User: The target is flagellar protein FliT from unclassified Pseudoalteromonas, and the binder is a 94-residue minibinder.
Target sequence: MSGKVLKQLFARLELIRKDIQNGELDSASSLESSLAEDLKEYISEKRTRSQAEVDELRIIAEEYGKIISEVAELQHSTRKELLERKQNNKKVLIYKQFR
Starting binder sequence: MEEEITKEELQARALRLLFIIFDILARRFAILMELYRLVKSGDGEGEEEVEEEIEELKKDLDEAKETLESVDDDEKEEDREIFEEALREFERRR

Computed backbone of the complex, before any changes:
């Protein structure tokens, strides 16, 4: 029955989000790769589907896409901290030159 | 207290996250293409929404490329092969 598969896909998606939030990037990447493969195979199955199932598939695909935003926010903040450390090193070096 | 993260560790983490973004983008594109086929084969309900998601994905791809291009030149030099392979895979899946 397709309803159980869809519920399991949503639950797996939430596990990926928790891994990202906790900084467990190896686990998140492994779970994401597996989920994406299973979701693609599920959508590719040639069979009759109700509009309700198609709607749920669109919702899962949209929620999967939001993971990109969460990872991008983490990437952005990490890069911002790196750039701030580089700028602070420049300021300290210039100050020392004029002491 | 937490151990202080070095600049090298921050750089490695940022690079790791960027590769994760590219992988997710490529896989999402494949998923959206299959979803688009499914929506078009039916009564077409939801087609415009899937098209909008594809266009949003293209914007995310452009942003990821800009982020990659802003990575420190020293980092690119150390991991050039990895960056170039990710870019080739990304462009192939667009």
């Amino acid at each position: 029955m397709s309803g159980k598969v869809l519920k399991q896909l949503f639950a797996r998606l939430e596990l990926i989000r928790k891994d990202i939030q906790n900084g467990e990037l190896d686990s998140a990447s492994s779970l994401e790769s597996s989920l994406a493969e299973d979701l693609k195979e599920y959508i590719s199955e040639k069979r009759t589907r109700s509009q309700a199932e198609v709607d749920e598939l669109r919702i899962i695909a949209e929620e999967y896409g939001k993971i990109i935003s969460e990872v991008a926010e983490l990437q952005h903040s990490t890069r911002k901290e790196l750039l701030e450390r580089k700028q602070n090193n420049k300021k300290v070096l210039i100050y020392k030159q004029f002491r | 207290m937490e151990e202080e993260i070095t600049k090298e560790e921050l750089q490695a983490r940022a690079l790791r996250l960027l590769f994760i973004i590219f992988d997710i983008l490529a896989r999402r594109f494949a998923i959206l293409m299959e979803l688009y086929r499914l929506v078009k084969s039916g009564d077409g309900e939801g087609e415009e929404e899937v098209e909008e998601e594809i266009e949003e994905l293209k914007k995310d791809l452009d942003e990821a490329k800009e982020t990659l291009e802003s990575v420190d030149d020293d980092e690119k030099e150390e991991d050039r092969e990895i960056f170039e392979e990710a870019l080739r895979e990304f462009e192939r899946r667009r």
Every structure and every binding outcome discussed here is computed, not measured. In the computational model, do K7E and L10I, made together on the first helix, tighten or loosen the complex?

Model: Neither; the modelled complex is essentially unchanged, so the starting binder stays the working design. Lys7 rests against the target's Leu82, while Glu7 turns to Lys86 and hydrogen-bonds to Asn89. Ile10 keeps all three of Leu10's neighbours: Glu81, Leu82 and Arg85. The likely reason is that one greasy side chain replaces another at 10, while Glu7 finds new partners.

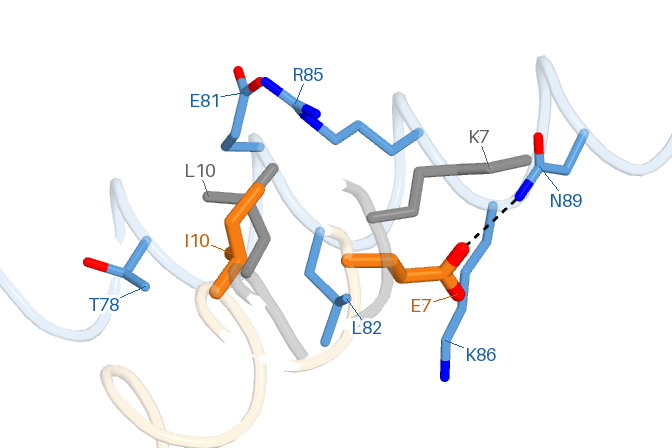
Close-up of K7E and L10I, with old side chains gray, new ones orange and target residues blue, including Glu81, Leu82, Arg85, Lys86 and Asn89. Only one of the repeated predictions is pictured each time, with dashes for its possible hydrogen bonds; the text follows the consensus of the predictions, so the two can differ.

User: With respect to FliT, is the R27S mutant, changed midway along the first helix, predicted to bind more tightly than the working design?

Model: Yes, it is predicted to bind more tightly, and it becomes the working design. Arg27 forms a salt bridge with the target's Glu32 and lies against Ser33 and Ala36. Ser27 keeps a hydrogen bond to Glu32 and touches Tyr64 instead, while the binder's Ile31 gains contact with Ala61. Perhaps the smaller side chain lets the surfaces fit better without leaving Glu32 unpartnered.

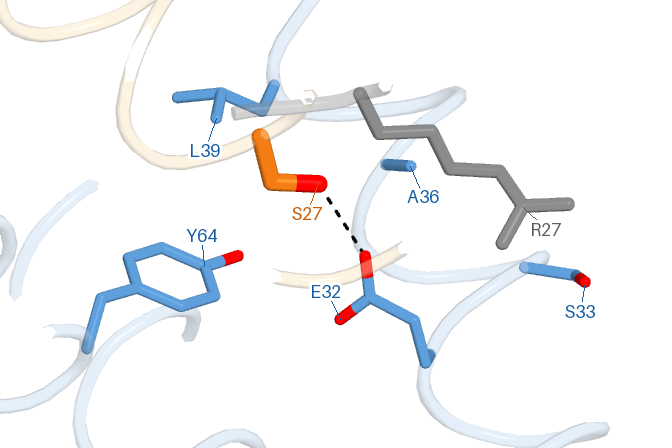
Close-up of R27S with target residues Glu32, Ser33, Ala36, Leu39 and Tyr64.

User: What is the expected binding outcome of L17N, also on the first helix, relative to the working design?

Model: Likely impaired, by a large margin, so the substitution is dropped. Leu17 nestles among the target's Leu25, Val71, Leu74 and Gln75. Asn17 keeps only Val71 and Gln75, adding a hydrogen bond to Gln75, and the binder shifts in its predicted pose. The probable cause is a polar side chain in a greasy pocket, where one hydrogen bond doesn't repay the lost hydrophobic contact.

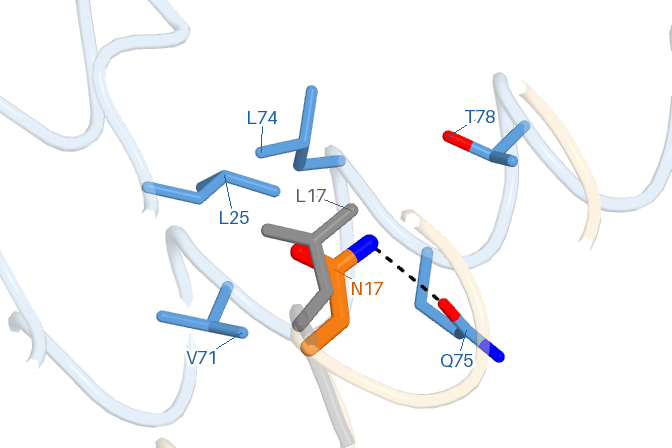
Close-up of L17N with target residues Leu25, Val71, Leu74, Gln75 and Thr78.

User: Help me understand how E4K, in the loop before the first helix, and E53L, on the second helix, together affect how well the binder recognises FliT.

Model: Predicted recognition improves, and both substitutions are carried forward. The contacts don't show why. Glu4 only grazes the target's Arg85 and Glu53 only grazes Arg58, and neither Lys4 nor Leu53 settles into a lasting contact in this model. Since the two arrive together, neither can claim the gain.

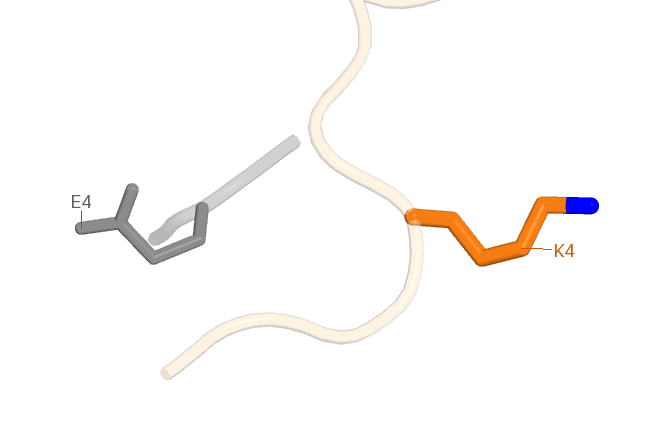
Close-up of E4K, the old binder laid onto the new pose; no target residue is close enough to be drawn.

User: Does pairing L38Y, near the end of the first helix, with D60S, on the second, impair predicted binding?

Model: Yes, predicted binding is badly impaired, and the working design stands. Tyr38 keeps Leu38's contact with the target's Arg49 and even adds Val54, while position 60 stays at the margin, near Ile68. The losses are nearby: the binder's Arg37 gives up its contact with Lys46 and its hydrogen bond to the backbone of Arg47. The bulkier tyrosine may disturb that end of the helix, though the pair can't be separated.

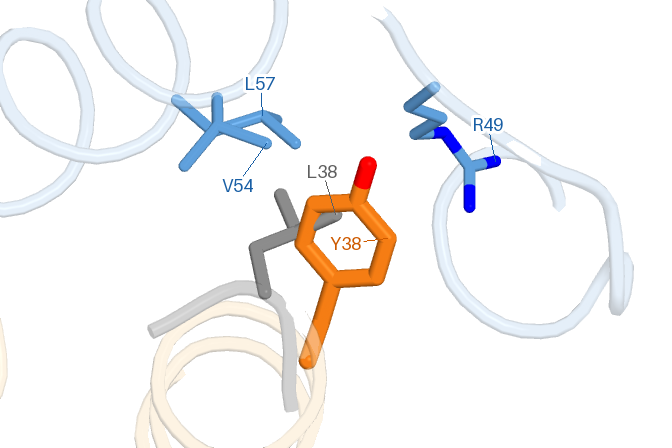
Close-up of L38Y, the old binder laid onto the new pose, with target residues Arg49, Val54 and Leu57.

User: In the computational model, does I20P, in the first helix, combined with D60W, in the second, tighten or loosen the complex?

Model: It loosens the complex severely, so neither substitution is kept. Ile20 sits against the target's Leu25 and Val71, and Asp60 lies at the edge near Ile68. With the changes, the model no longer places the binder reliably, so the new contacts can't be read. Proline is a well-known helix breaker, which probably matters here, though Trp60 may contribute.

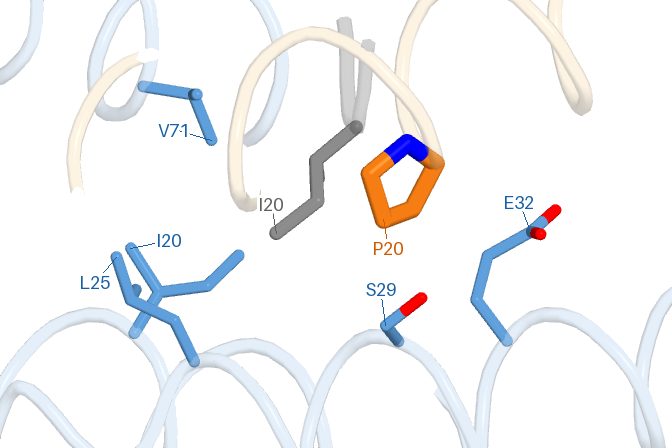
Close-up of I20P, the variant laid onto the earlier design's pose, with target residues Ile20, Leu25, Ser29, Glu32 and Val71.

User: Is the mutant with I31K and L35N, one helical turn apart on the first helix, predicted to bind more tightly than the working design?

Model: No; predicted binding is far weaker, and the working design is unchanged. Ile31 fills a pocket formed by the target's Leu39, Leu57, Ile60, Ala61 and Tyr64, and Leu35 covers Leu57 and Arg58. Once again the model loses a dependable placement. Putting a charge and a polar amide into this mostly greasy area is the likely problem, with the blame shared.

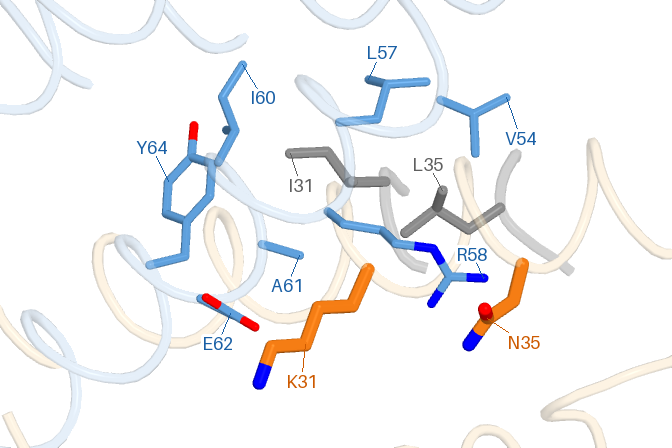
Close-up of I31K and L35N, the variant laid onto the earlier design's pose, with target residues including Leu57, Arg58, Ile60, Ala61 and Tyr64.

User: What is the expected outcome of I5A, in the opening loop?

Model: Likely comparable to the working design, which is retained. Ile5 meets the target through its backbone, which hydrogen-bonds to Arg85, and Ala5 makes the same bond. The side chain appears to do little here, so trimming it costs little.

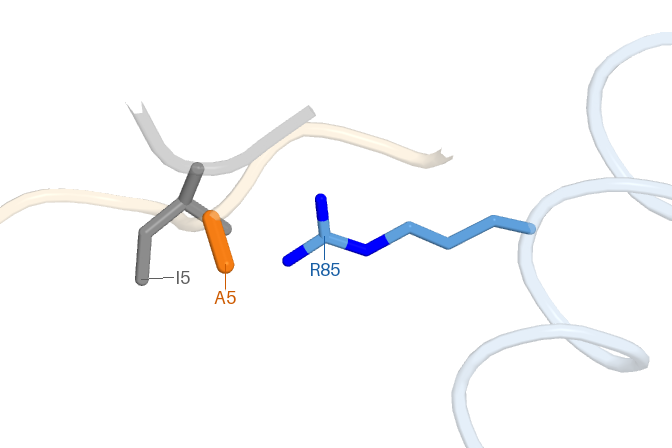
Close-up of I5A with target residue Arg85.

User: How does E45V, in the loop between the helices, affect the predicted recognition of FliT?

Model: Recognition suffers in the prediction, and Glu45 stays. Glu45 lies just within reach of the target's Arg58, whereas Val45 makes a firmer contact with Val54. Elsewhere, the binder's Asp74 loses its salt bridge with Arg79. Losing a negative charge near Arg58 may hurt, but the contacts give only a partial explanation.

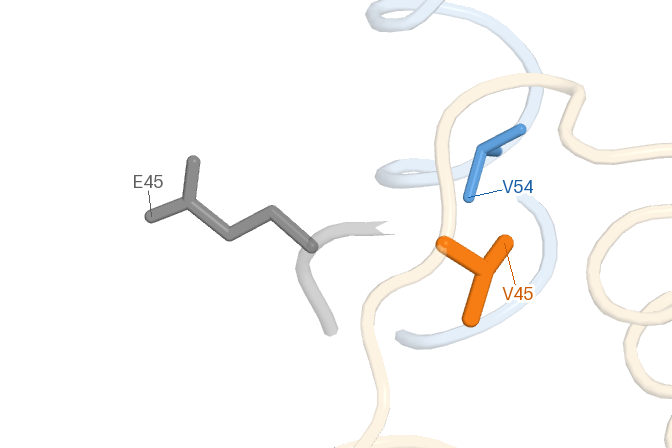
Close-up of E45V, the old binder laid onto the new pose, with target residue Val54.

User: Do R13Y and L32Q, both on the first helix, impair predicted binding when made together?

Model: Yes, severely, so both are dropped. Tyr13 keeps Arg13's contact with the target's Thr78 and adds Leu25, while Gln32, like Leu32, only skims Ala61. Lys7 loses Leu82 and Asp74 loses its salt bridge with Arg79. These changes look too modest to explain so large a drop, and the pair leaves the culprit open.

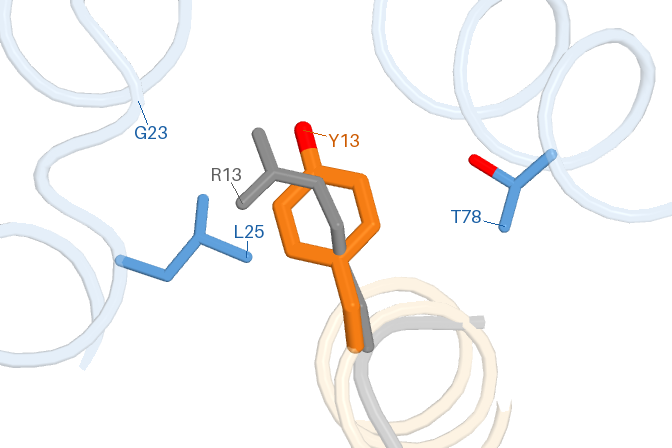
Close-up of R13Y with target residues Gly23, Leu25 and Thr78.

User: In the model, does placing two tryptophans on the first helix, L25W and I31W, tighten or loosen the complex?

Model: It loosens the complex greatly, and the working design remains. Trp31 reaches more of the target than Ile31 does, adding Tyr42, Ile43 and a hydrogen bond to the backbone of Leu57, but it loses Tyr64. Trp25 has a weaker hold on Ile68 than Leu25 has. Farther along, Ala14 loses its backbone hydrogen bond to Gln75. Two bulky rings may crowd the interface, so extra contacts at one site don't guarantee a better fit.

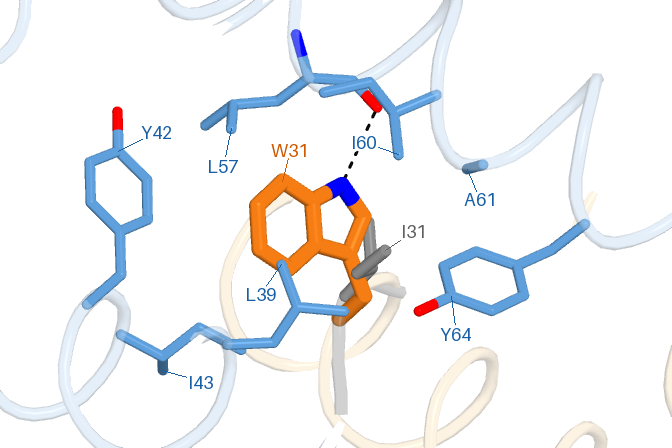
Close-up of I31W with target residues including Leu39, Tyr42, Ile43, Leu57, Ile60, Ala61 and Tyr64.

User: Is the A14E mutant, again on the first helix, predicted to bind more tightly than the working design?

Model: No, predicted binding is essentially unchanged, and Ala14 is kept. Ala14 touches the target's Thr78 and hydrogen-bonds to Gln75 through its backbone. Glu14 still hydrogen-bonds to Gln75 and adds a salt bridge with Arg79, while Lys7 loses Leu82. The new charge pairing probably just offsets what is given up.

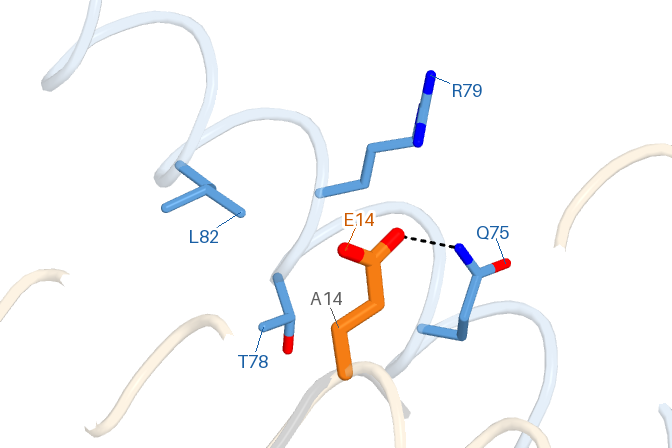
Close-up of A14E with target residues Gln75, Thr78, Arg79 and Leu82.

User: What is the expected outcome of L10R with L35V, toward opposite ends of the first helix?

Model: Likely impaired, and by a large margin, so neither is adopted. Leu10 is in contact with the target's Glu81, Leu82 and Arg85; Arg10 holds none of them. Val35 loses Leu57 and Arg58, and the whole pose moves. A charged side chain at 10 and a shorter one at 35 both plausibly weaken the greasy contact, but their shares can't be divided.

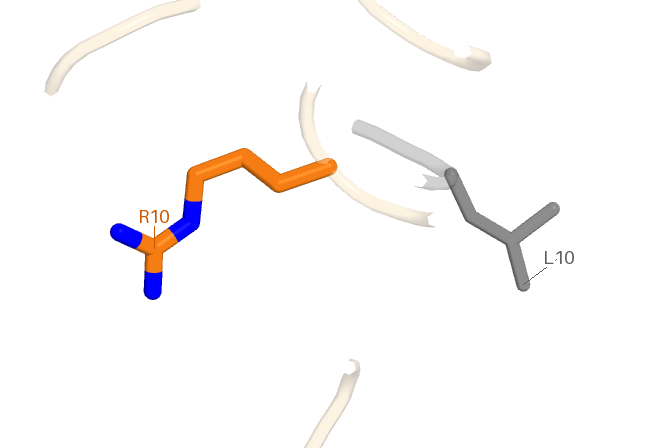
Close-up of L10R, the old binder laid onto the new pose; no target residue is close enough to be drawn.

User: And L18I, on the same helix: how does it affect predicted recognition?

Model: Recognition looks essentially the same, and Leu18 stays. Ile18 touches the target's Gln75 more firmly than Leu18 does, and the binder's Glu34 gains a salt bridge with Lys46, while Asp74 loses its own with Arg79. Swapping two greasy side chains of equal size at the margin is a mild change, which fits the result.

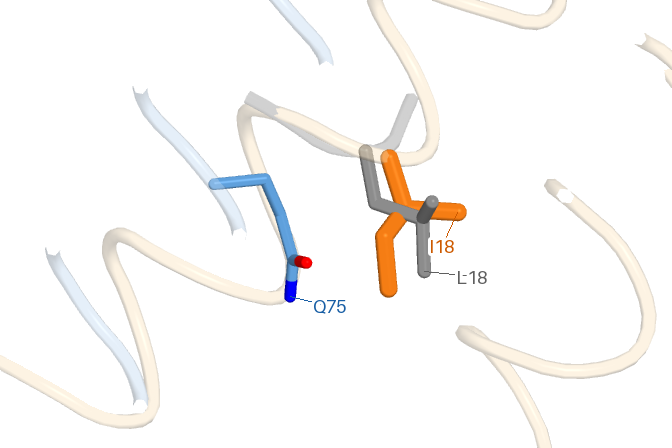
Close-up of L18I with target residue Gln75.

User: Does combining I24M, on the first helix, with D60Q, on the second, impair predicted binding?

Model: No, it improves predicted binding, and both substitutions join the working design. Ile24 touches the target's Tyr64 and Ile68; Met24 keeps them and adds Ile16, Glu32 and Ile67. Asp60 sits at the edge of Ile68, whereas Gln60 contacts it properly and hydrogen-bonds to Ser69 and the backbone of Gly65. Longer side chains with more reach may help at both sites, but the gain belongs to the pair.

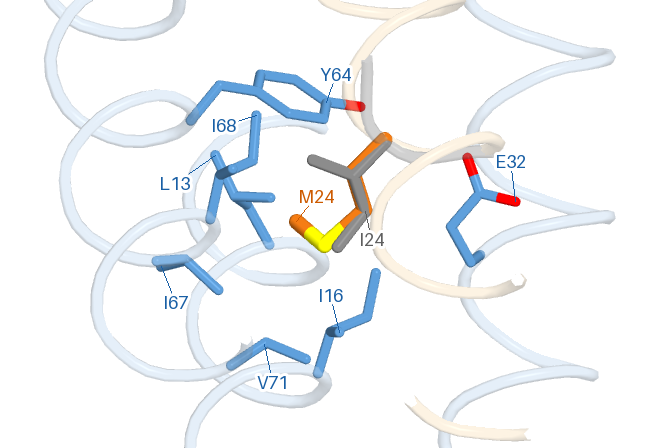
Close-up of I24M with target residues including Ile16, Glu32, Tyr64, Ile67 and Ile68.

User: Do E49K and E56K, both on the second helix, tighten or loosen the modelled complex?

Model: They loosen it greatly, and both glutamates stay. Glu49 only brushes the target's Arg58, Glu56 has no lasting contact, and neither lysine gains one, yet the pose shifts. Lysine near Arg58 would bring like charges together, a possible factor, but the contacts don't really explain the size of the loss.

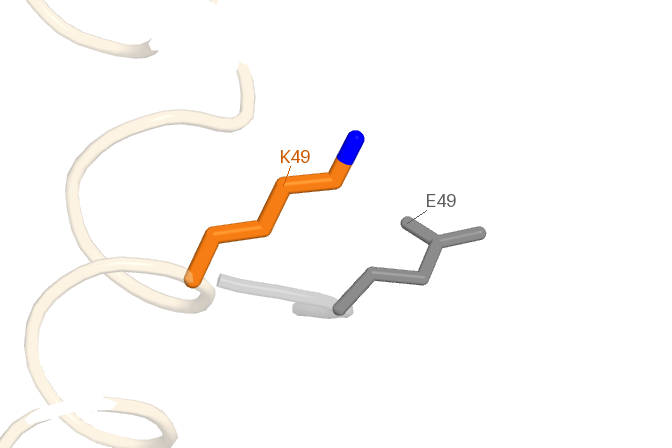
Close-up of E49K, the old binder laid onto the new pose; no target residue is close enough to be drawn.

User: Is the mutant with R28N, on the first helix, and S70E, on the second, predicted to bind more tightly?

Model: No, predicted binding is essentially unchanged, and the working design stays as it is. Asn28 keeps Arg28's hydrogen bond to the backbone of the target's Ala61 and its contact with Tyr64, but loses Gly65 and Ile68. Glu70 trades Ser70's backbone hydrogen bond to Arg79 for a salt bridge. Gains and losses seem to balance.

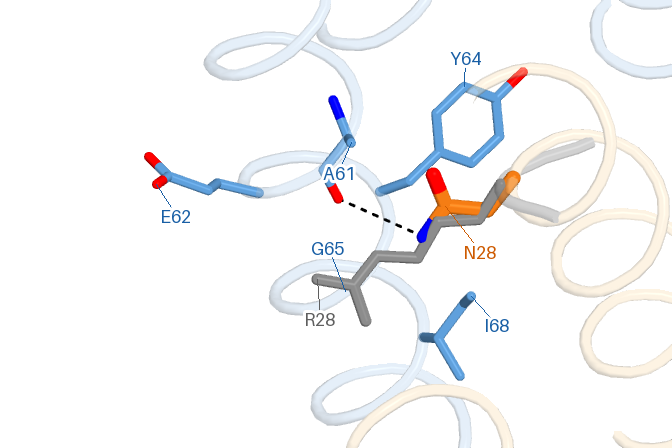
Close-up of R28N with target residues Ala61, Glu62, Tyr64, Gly65 and Ile68.

User: Which design is best overall?

Model: The one carrying R27S, E4K, E53L, I24M and D60Q, which is predicted to bind far better than the starting binder.
Final binder sequence: MEEKITKEELQARALRLLFIIFDMLASRFAILMELYRLVKSGDGEGEEEVEELIEELKKQLDEAKETLESVDDDEKEEDREIFEEALREFERRR

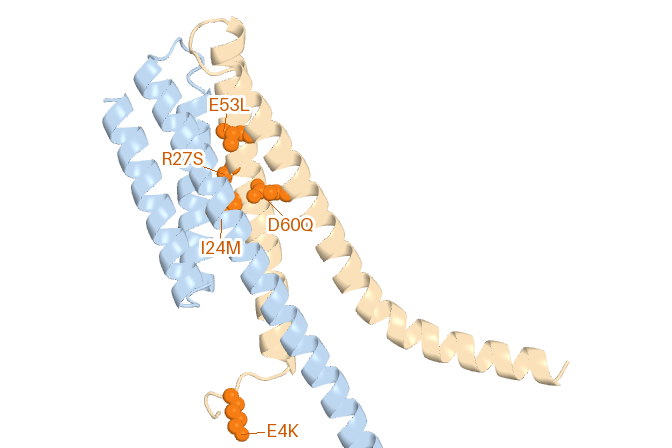
The whole final complex, with the target pale blue, the binder pale orange and the side chains that differ from the start shown as orange spheres.

User: So what does this target want from a binder?

Model: The predictions favor a first helix with a continuous greasy face. Leu17 is the clearest case, since asparagine alone there is very costly. Leu10, Ile20, Ile31 and Leu35 also meet hydrophobic parts of the target, and polar, charged or helix-breaking replacements there appear only in losing pairs, so their individual weight is less certain. Position 10 accepts isoleucine, and Met24 suits its pocket in the pair that improves.

Around that face, modest polar groups look useful: Ser27 beside the target's Glu32, and probably Gln60 near Gly65 and Ser69. Positions 5, 14 and 18 tolerate the single changes tried, and 28 and 70 tolerate theirs together.

The predictions advise against polar side chains in the greasy core, and against assuming that bulk helps: the mutants with tyrosine at 38 or tryptophans at 25 and 31 fare badly, though always in combinations. They also favor keeping Glu45, and keeping Glu49 and Glu56 rather than turning both to lysine, even though none of the three makes much contact.